# A nanobody at the surface of a ribonuclease P protein

A phenylalanine projects from a helix of the target, and several side chains of the starting nanobody gather around it. The target is the protein component of ribonuclease P from an Oscillospiraceae bacterium. Next to the helix, the site extends across strands bearing valines, a serine and a tyrosine.

Target sequence: MKRYISIKENKDFKRLYFRGKSFVDPCFVMYVAKGKKGKTRIGITAGKKIGCAVCRNRAKRLIRAAFSSLANRITPGYDFIFVARIRMLEKKSYTIAEGMEKHLRAAGVWCEIPSD

Starting nanobody: EVQLVESGGGVVQPGGSLRLSCAASGFTSSDLIMHWVRQAPGKGPEWVSSIDIIVGMTLYADSVKGRFTISRDNSKNTLYLQMNSLRPEDTALYYCARTAGMLDTEAELRAVLAYSSQGTLVTVSS

Predicted starting complex, target first:
Amino acid sequence: MKRYISIKENKDFKRLYFRGKSFVDPCFVMYVAKGKKGKTRIGITAGKKIGCAVCRNRAKRLIRAAFSSLANRITPGYDFIFVARIRMLEKKSYTIAEGMEKHLRAAGVWCEIPSD
Amino acid sequence: EVQLVESGGGVVQPGGSLRLSCAASGFTSSDLIMHWVRQAPGKGPEWVSSIDIIVGMTLYADSVKGRFTISRDNSKNTLYLQMNSLRPEDTALYYCARTAGMLDTEAELRAVLAYSSQGTLVTVSS
């Protein structure tokens, strides 16, 4: 069972961009804000500067893989948007995950004891 | 440290157009939103428009929707406000700002004015 739900609606992206806290990584930008109680939701964008559709899809897959590897450590009740940056295409998902953990800790949404 | 310098103001007739510029230097990693704020003579500060510099998503005050366009030139680190169909009530000092979040309170808006150099004056008169 997935530990998270995809964000689809433009109003949620707009809310995160303007009302969320932002964390800049060399490979992505993470926006975070409180969401629905007990839920974890994630949106991923990869703009034209990433490259072609294949490159944008690969960037999204790298972010999903990294987030999924950390999902049992994430405090429920938060929404996230990840914006891919071109530099991530040079990296493996475990490297993306290391940077992601650093920012999740900085955002105060990291659980030191994994959830079941 | 962020430094912001506004320019492009002037005197125009109602219905006219102006483009304001804001040259930005200095940057913190968490300051991803740029804004235009204005203050008309004898009135409190008013939020006009915002843009997220990563994705380029924009917001506008209802009073300027459809007439003003906020934009940014990443190569020159410059924020713009294209003002069309100008009205006398648009007369104000215009200031730009760069922050981590939206400007929701009068105190936040006044802080923008306090840290700006001088703004740029737009006068719309017949």

All structures and effects on binding described here are computed, not measured. Residues are numbered sequentially along each chain, without an antibody numbering scheme. Each trial makes one replacement in the parent, the best design so far.

## Along the target helix

Q: In trial 1, binder leucine 59, which rests against target Phe18, is changed to valine. How does the shorter side chain fare?

A: Predicted binding is essentially unchanged, and the parent keeps Leu59. Valine still reaches Phe18, which suggests that either aliphatic side chain can supply this contact.

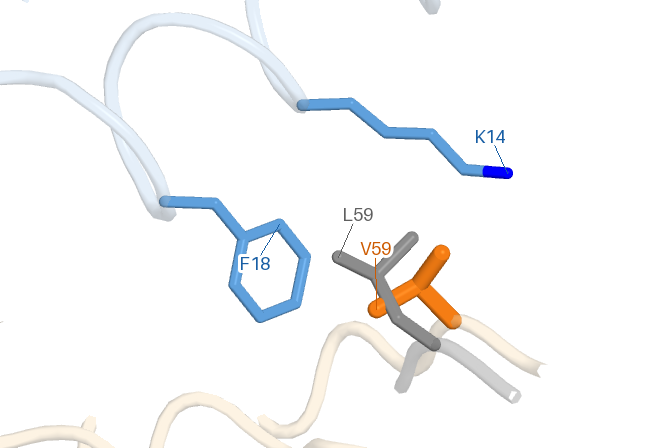
Leucine 59 to valine, with the old side chain in gray, the new one in orange, and target Lys14 and Phe18 in blue. These views use one predicted model apiece and draw its polar contacts as dashes; the description keeps to bonds found in a majority of the models.

Q: Binder Val55 touches target Tyr17 on the helix and Val83 on a strand. What follows from valine 55 to tyrosine in trial 2?

A: The predicted effect is strongly negative, so Val55 stays. The variant has no reliable modelled pose. A plausible inference is that a large aromatic ring does not fit where the compact valine sits between helix and strand.

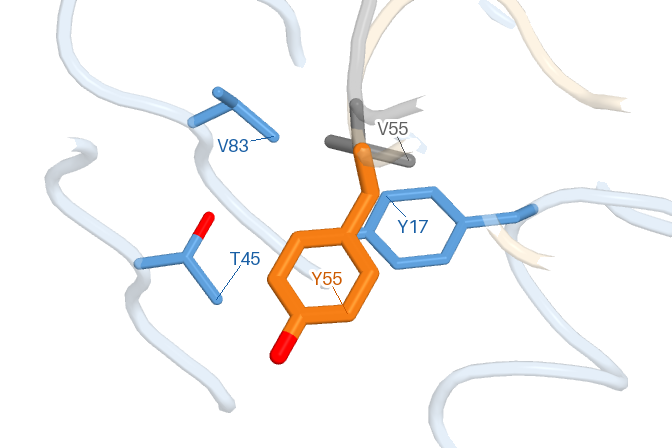
Valine 55 to tyrosine, beside target Tyr17, Thr45 and Val83.

Q: Trial 3 changes binder methionine 102 to aspartate. The methionine lies against target Phe18 and Arg19. What does a negative charge do here?

A: It is expected to reduce affinity greatly and is not kept. No dependable pose emerges. Aspartate probably cannot replace methionine's long nonpolar surface against Phe18, and Arg19 already has a salt-bridge partner in binder Asp104.

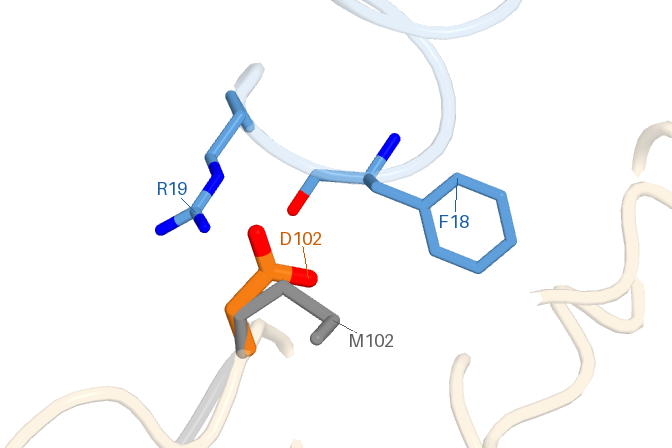
Methionine 102 to aspartate, overlaid on the parent's pose with target Phe18 and Arg19.

Q: Binder Ile33 also contacts target Phe18. What is the effect of isoleucine 33 to leucine in trial 4?

A: Predicted binding is improved, and Leu33 joins the parent. Leucine contacts the same Phe18, so the contacts alone do not explain the gain. Moving the branch point away from the backbone may let it settle more comfortably against the ring.

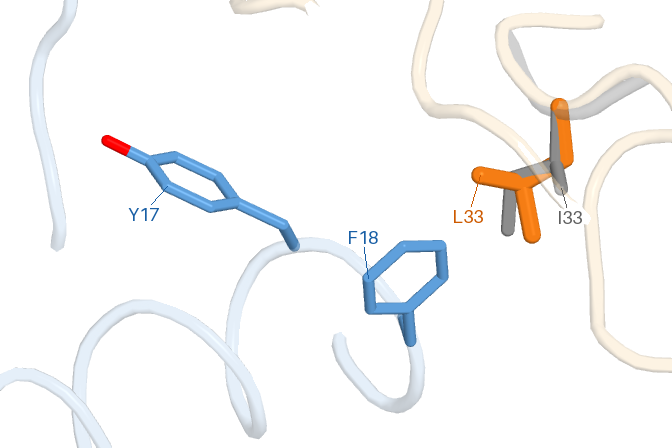
Isoleucine 33 to leucine, with target Tyr17 and Phe18.

## Where the helix meets the strands

Q: Binder Ile54 sits on target Val29 and Val83. How does the parent respond to isoleucine 54 to glutamate in trial 5?

A: Predicted binding is sharply reduced, and Ile54 remains. The variant cannot be placed on the target with confidence, so any explanation is tentative. This parent already carries Asp52 nearby, and a second carboxylate may be hard to accommodate against a largely nonpolar surface.

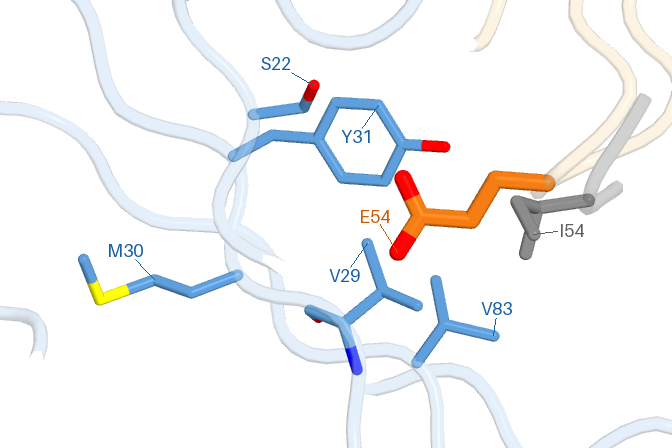
Isoleucine 54 to glutamate, overlaid on the parent's pose near target Ser22, Val29, Tyr31 and Val83.

Q: In the current parent, binder Asp52 touches target Tyr17 and hydrogen-bonds to Tyr31. Trial 6 changes aspartate 52 to asparagine. What happens when the acid becomes an amide?

A: The predicted effect is positive, and Asn52 is carried forward. It keeps both interactions, touches target Phe18, and adds a hydrogen bond to the Tyr17 backbone. Meanwhile, binder Leu32 loses contact with target Ser22 and Tyr31. The likely advantage is that an amide can donate hydrogen bonds as well as accept them, and costs less to bury than a charge.

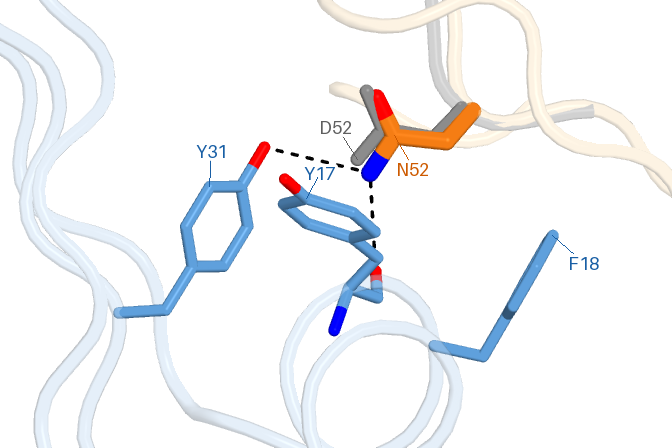
Aspartate 52 to asparagine, among target Tyr17, Phe18 and Tyr31.

Q: Binder Leu32 now leans on target Val24. What comes of leucine 32 to aspartate in trial 7?

A: Predicted binding stays about level, so Leu32 is retained. The aspartate hydrogen-bonds to target Ser22 and Tyr31 and lies against the tyrosine, while binder Ile54 loses its contacts with target Val29 and Val83. The polar gains may simply offset the lost packing.

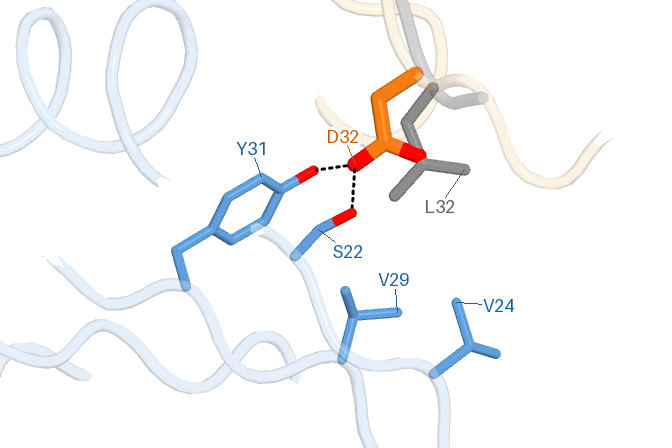
Leucine 32 to aspartate, with target Ser22, Val24, Val29 and Tyr31.

Q: Trial 8 changes binder isoleucine 54 to tryptophan. In the parent, the isoleucine still covers target Val29 and Val83. How does a larger hydrophobic group do?

A: A large loss of affinity is predicted, and the parent stands. Tryptophan keeps Val29 and reaches target Arg85 but gives up Val83, while binder Leu32 regains target Tyr31. The broad, rigid ring probably fits the two valines less well than a slimmer chain does.

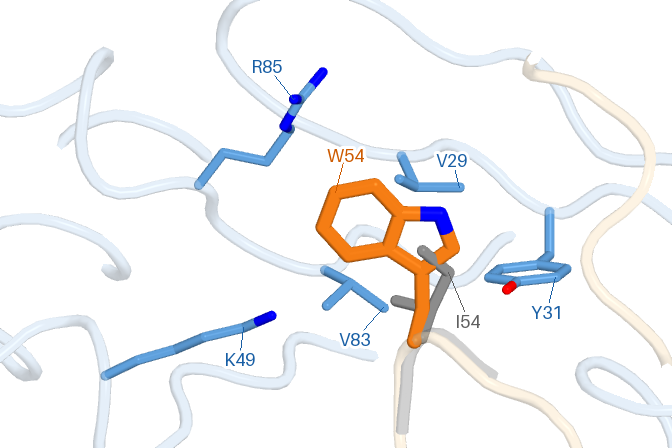
Isoleucine 54 to tryptophan, with target Val29, Tyr31, Lys49, Val83 and Arg85.

## The nanobody's first binding loop

Q: Binder Ser29 contacts target Val24. What does serine 29 to leucine do in trial 9?

A: The predicted effect is roughly neutral, and Ser29 stays. Leucine only grazes Val24, so its extra nonpolar surface appears to go unused.

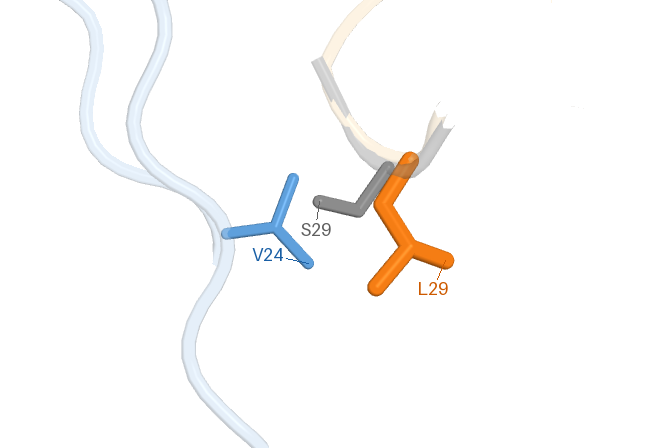
Serine 29 to leucine, beside target Val24.

Q: Binder Asp31 has no consistent contact with the target. Trial 10 changes aspartate 31 to glutamate. Does the extra reach matter?

A: Predicted binding is about the same, and the replacement is not adopted. Glutamate finds no lasting partner either, as expected for a side chain that probably faces solvent.

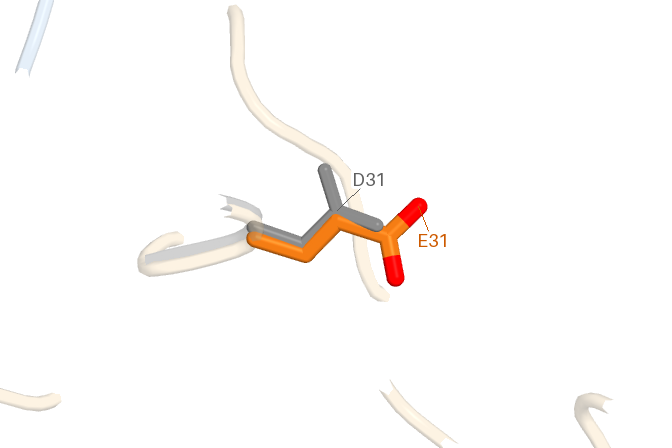
Aspartate 31 to glutamate, with no target residue near enough to be shown.

## The second binding loop against the strands

Q: Trial 11 repeats isoleucine 54 to glutamate, now in a parent carrying Asn52. Binder Ile54 rests on target Val29 and Val83, as before. What is the result?

A: This time the replacement is expected to enhance affinity, and Glu54 enters the parent. It touches both valines and forms a salt bridge with target Arg85. Binder Leu32 shifts from target Val24 to Val29, and binder Asn52 stops packing against target Tyr17 but keeps the hydrogen bond to its backbone.

Glutamate's methylene groups seem to serve the valines while its charged tip reaches the arginine. The parents in trials 5 and 11 differ only at position 52, so the reversal traces to that residue. Removing the neighboring negative charge is the likely reason, and it shows why a replacement can be worth retesting once its surroundings change.

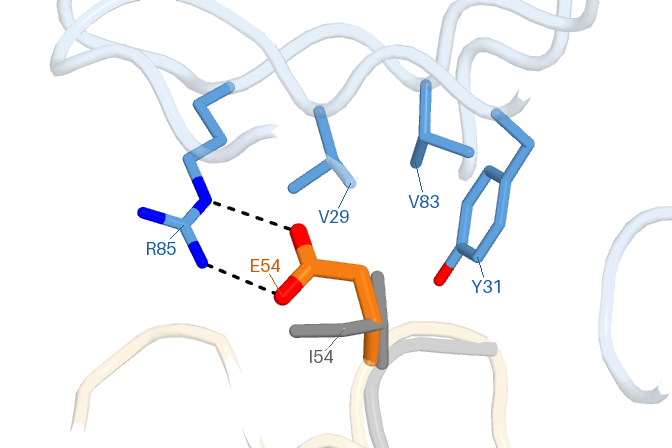
Isoleucine 54 to glutamate, with target Val29, Tyr31, Val83 and Arg85.

Q: Binder Asn52 touches target Phe18 and hydrogen-bonds to Tyr31 and the Tyr17 backbone. How does asparagine 52 to valine fare among these aromatic residues in trial 12?

A: Predicted binding is greatly reduced, so Asn52 is kept. Valine lies against Tyr17 and Phe18 but makes neither hydrogen bond. Binder Leu32 gains contacts with target Val24 and Tyr31, while binder Glu54 loses target Val29. Taken with trial 6, this suggests that the position suits an uncharged hydrogen-bonding group, and that nonpolar contact is a poor substitute.

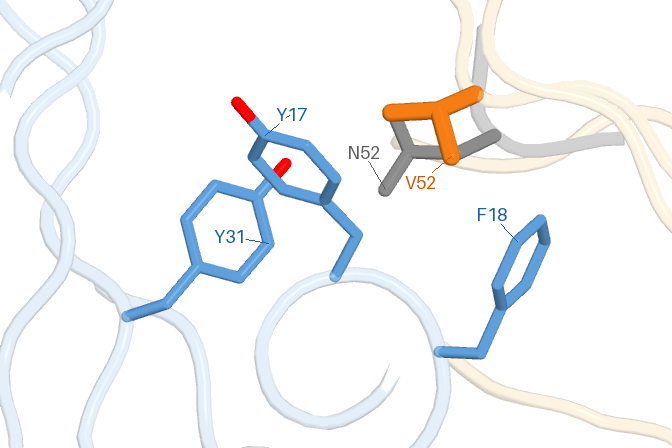
Asparagine 52 to valine, among target Tyr17, Phe18 and Tyr31.

## The first loop and the framework

Q: The backbone of binder Ser30 hydrogen-bonds to target Ser22. What follows from serine 30 to valine in trial 13?

A: Expected affinity hardly moves, and Ser30 remains. The hydrogen bond disappears, and valine just brushes target Val24. That bond probably contributes little, perhaps because water can readily replace it.

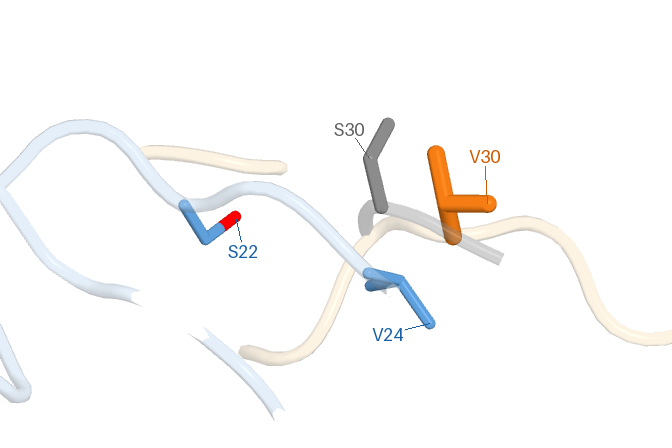
Serine 30 to valine, near target Ser22 and Val24.

Q: Trial 14 changes binder threonine 28 to serine. The threonine makes no persistent contact with the target. What does removing its methyl group do?

A: Predicted binding is effectively unchanged, and the parent keeps Thr28. Serine also lacks a regular partner, so the methyl group seems to play little part in the interface.

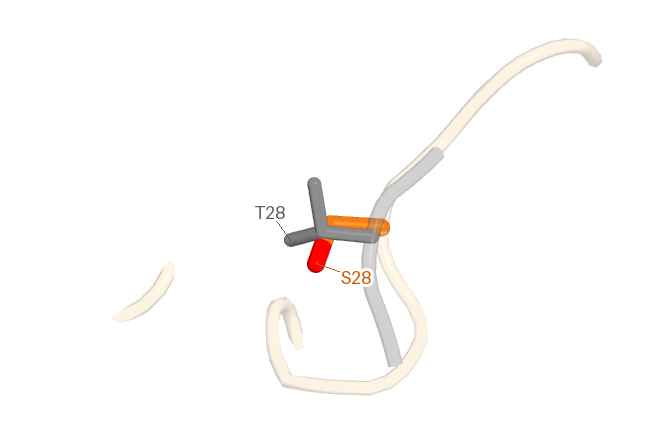
Threonine 28 to serine, with no target residue close enough to appear.

Q: Binder Ser50 makes only glancing contact with target Phe18. What is the effect of serine 50 to arginine in trial 15?

A: The predicted effect is strongly negative, and Ser50 stays. The modelled pose is too uncertain to assign contacts. Arginine may crowd the side chains around Phe18, and it brings positive charge toward a target helix that already bears Lys14 and Arg19.

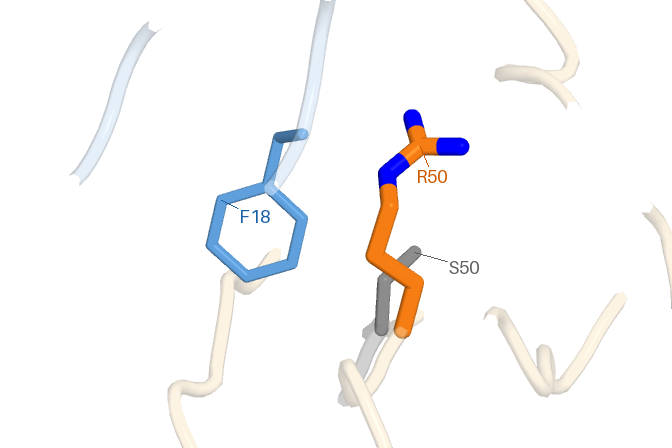
Serine 50 to arginine, beside target Phe18.

## The whole interface

The best design is the one from trial 11. It combines isoleucine 33 to leucine, aspartate 52 to asparagine and isoleucine 54 to glutamate. Its predicted binding is greatly improved over the start, and its interface is modelled with confidence.

Final nanobody: EVQLVESGGGVVQPGGSLRLSCAASGFTSSDLLMHWVRQAPGKGPEWVSSINIEVGMTLYADSVKGRFTISRDNSKNTLYLQMNSLRPEDTALYYCARTAGMLDTEAELRAVLAYSSQGTLVTVSS

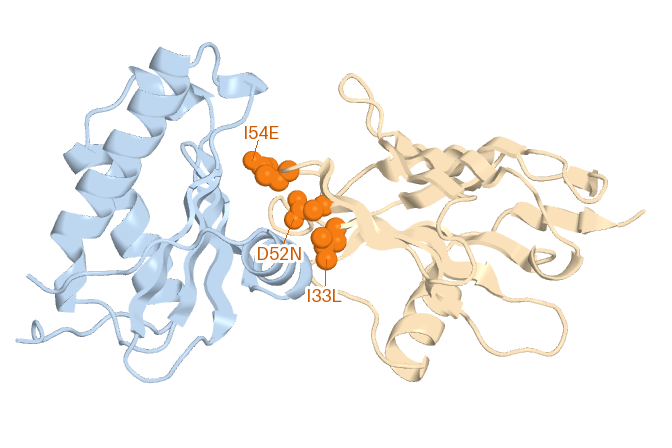
The final complex, with the target in pale blue, the binder in pale orange, and the side chains that differ from the start as orange spheres.

The predictions favor a nonpolar collar around target Phe18, made by binder Leu33, Met57, Leu59 and Met102. Leucine is preferred to isoleucine at 33, while valine serves about as well as leucine at 59. Beside the collar, they favor a compact residue at 55 against target Tyr17 and Val83, and a neutral amide at 52 that bonds to target Tyr31 and the Tyr17 backbone.

Acidic side chains pair with the flanking arginines in the model: binder Asp104 with target Arg19, and binder Glu54 with target Arg85, the latter when position 52 is asparagine. The replacements tried at binder positions 28 to 32 make little predicted difference. The predictions argue against bulky aromatics at 54 or 55, arginine at 50, aspartate at 102, valine at 52, and acids at both 52 and 54 together.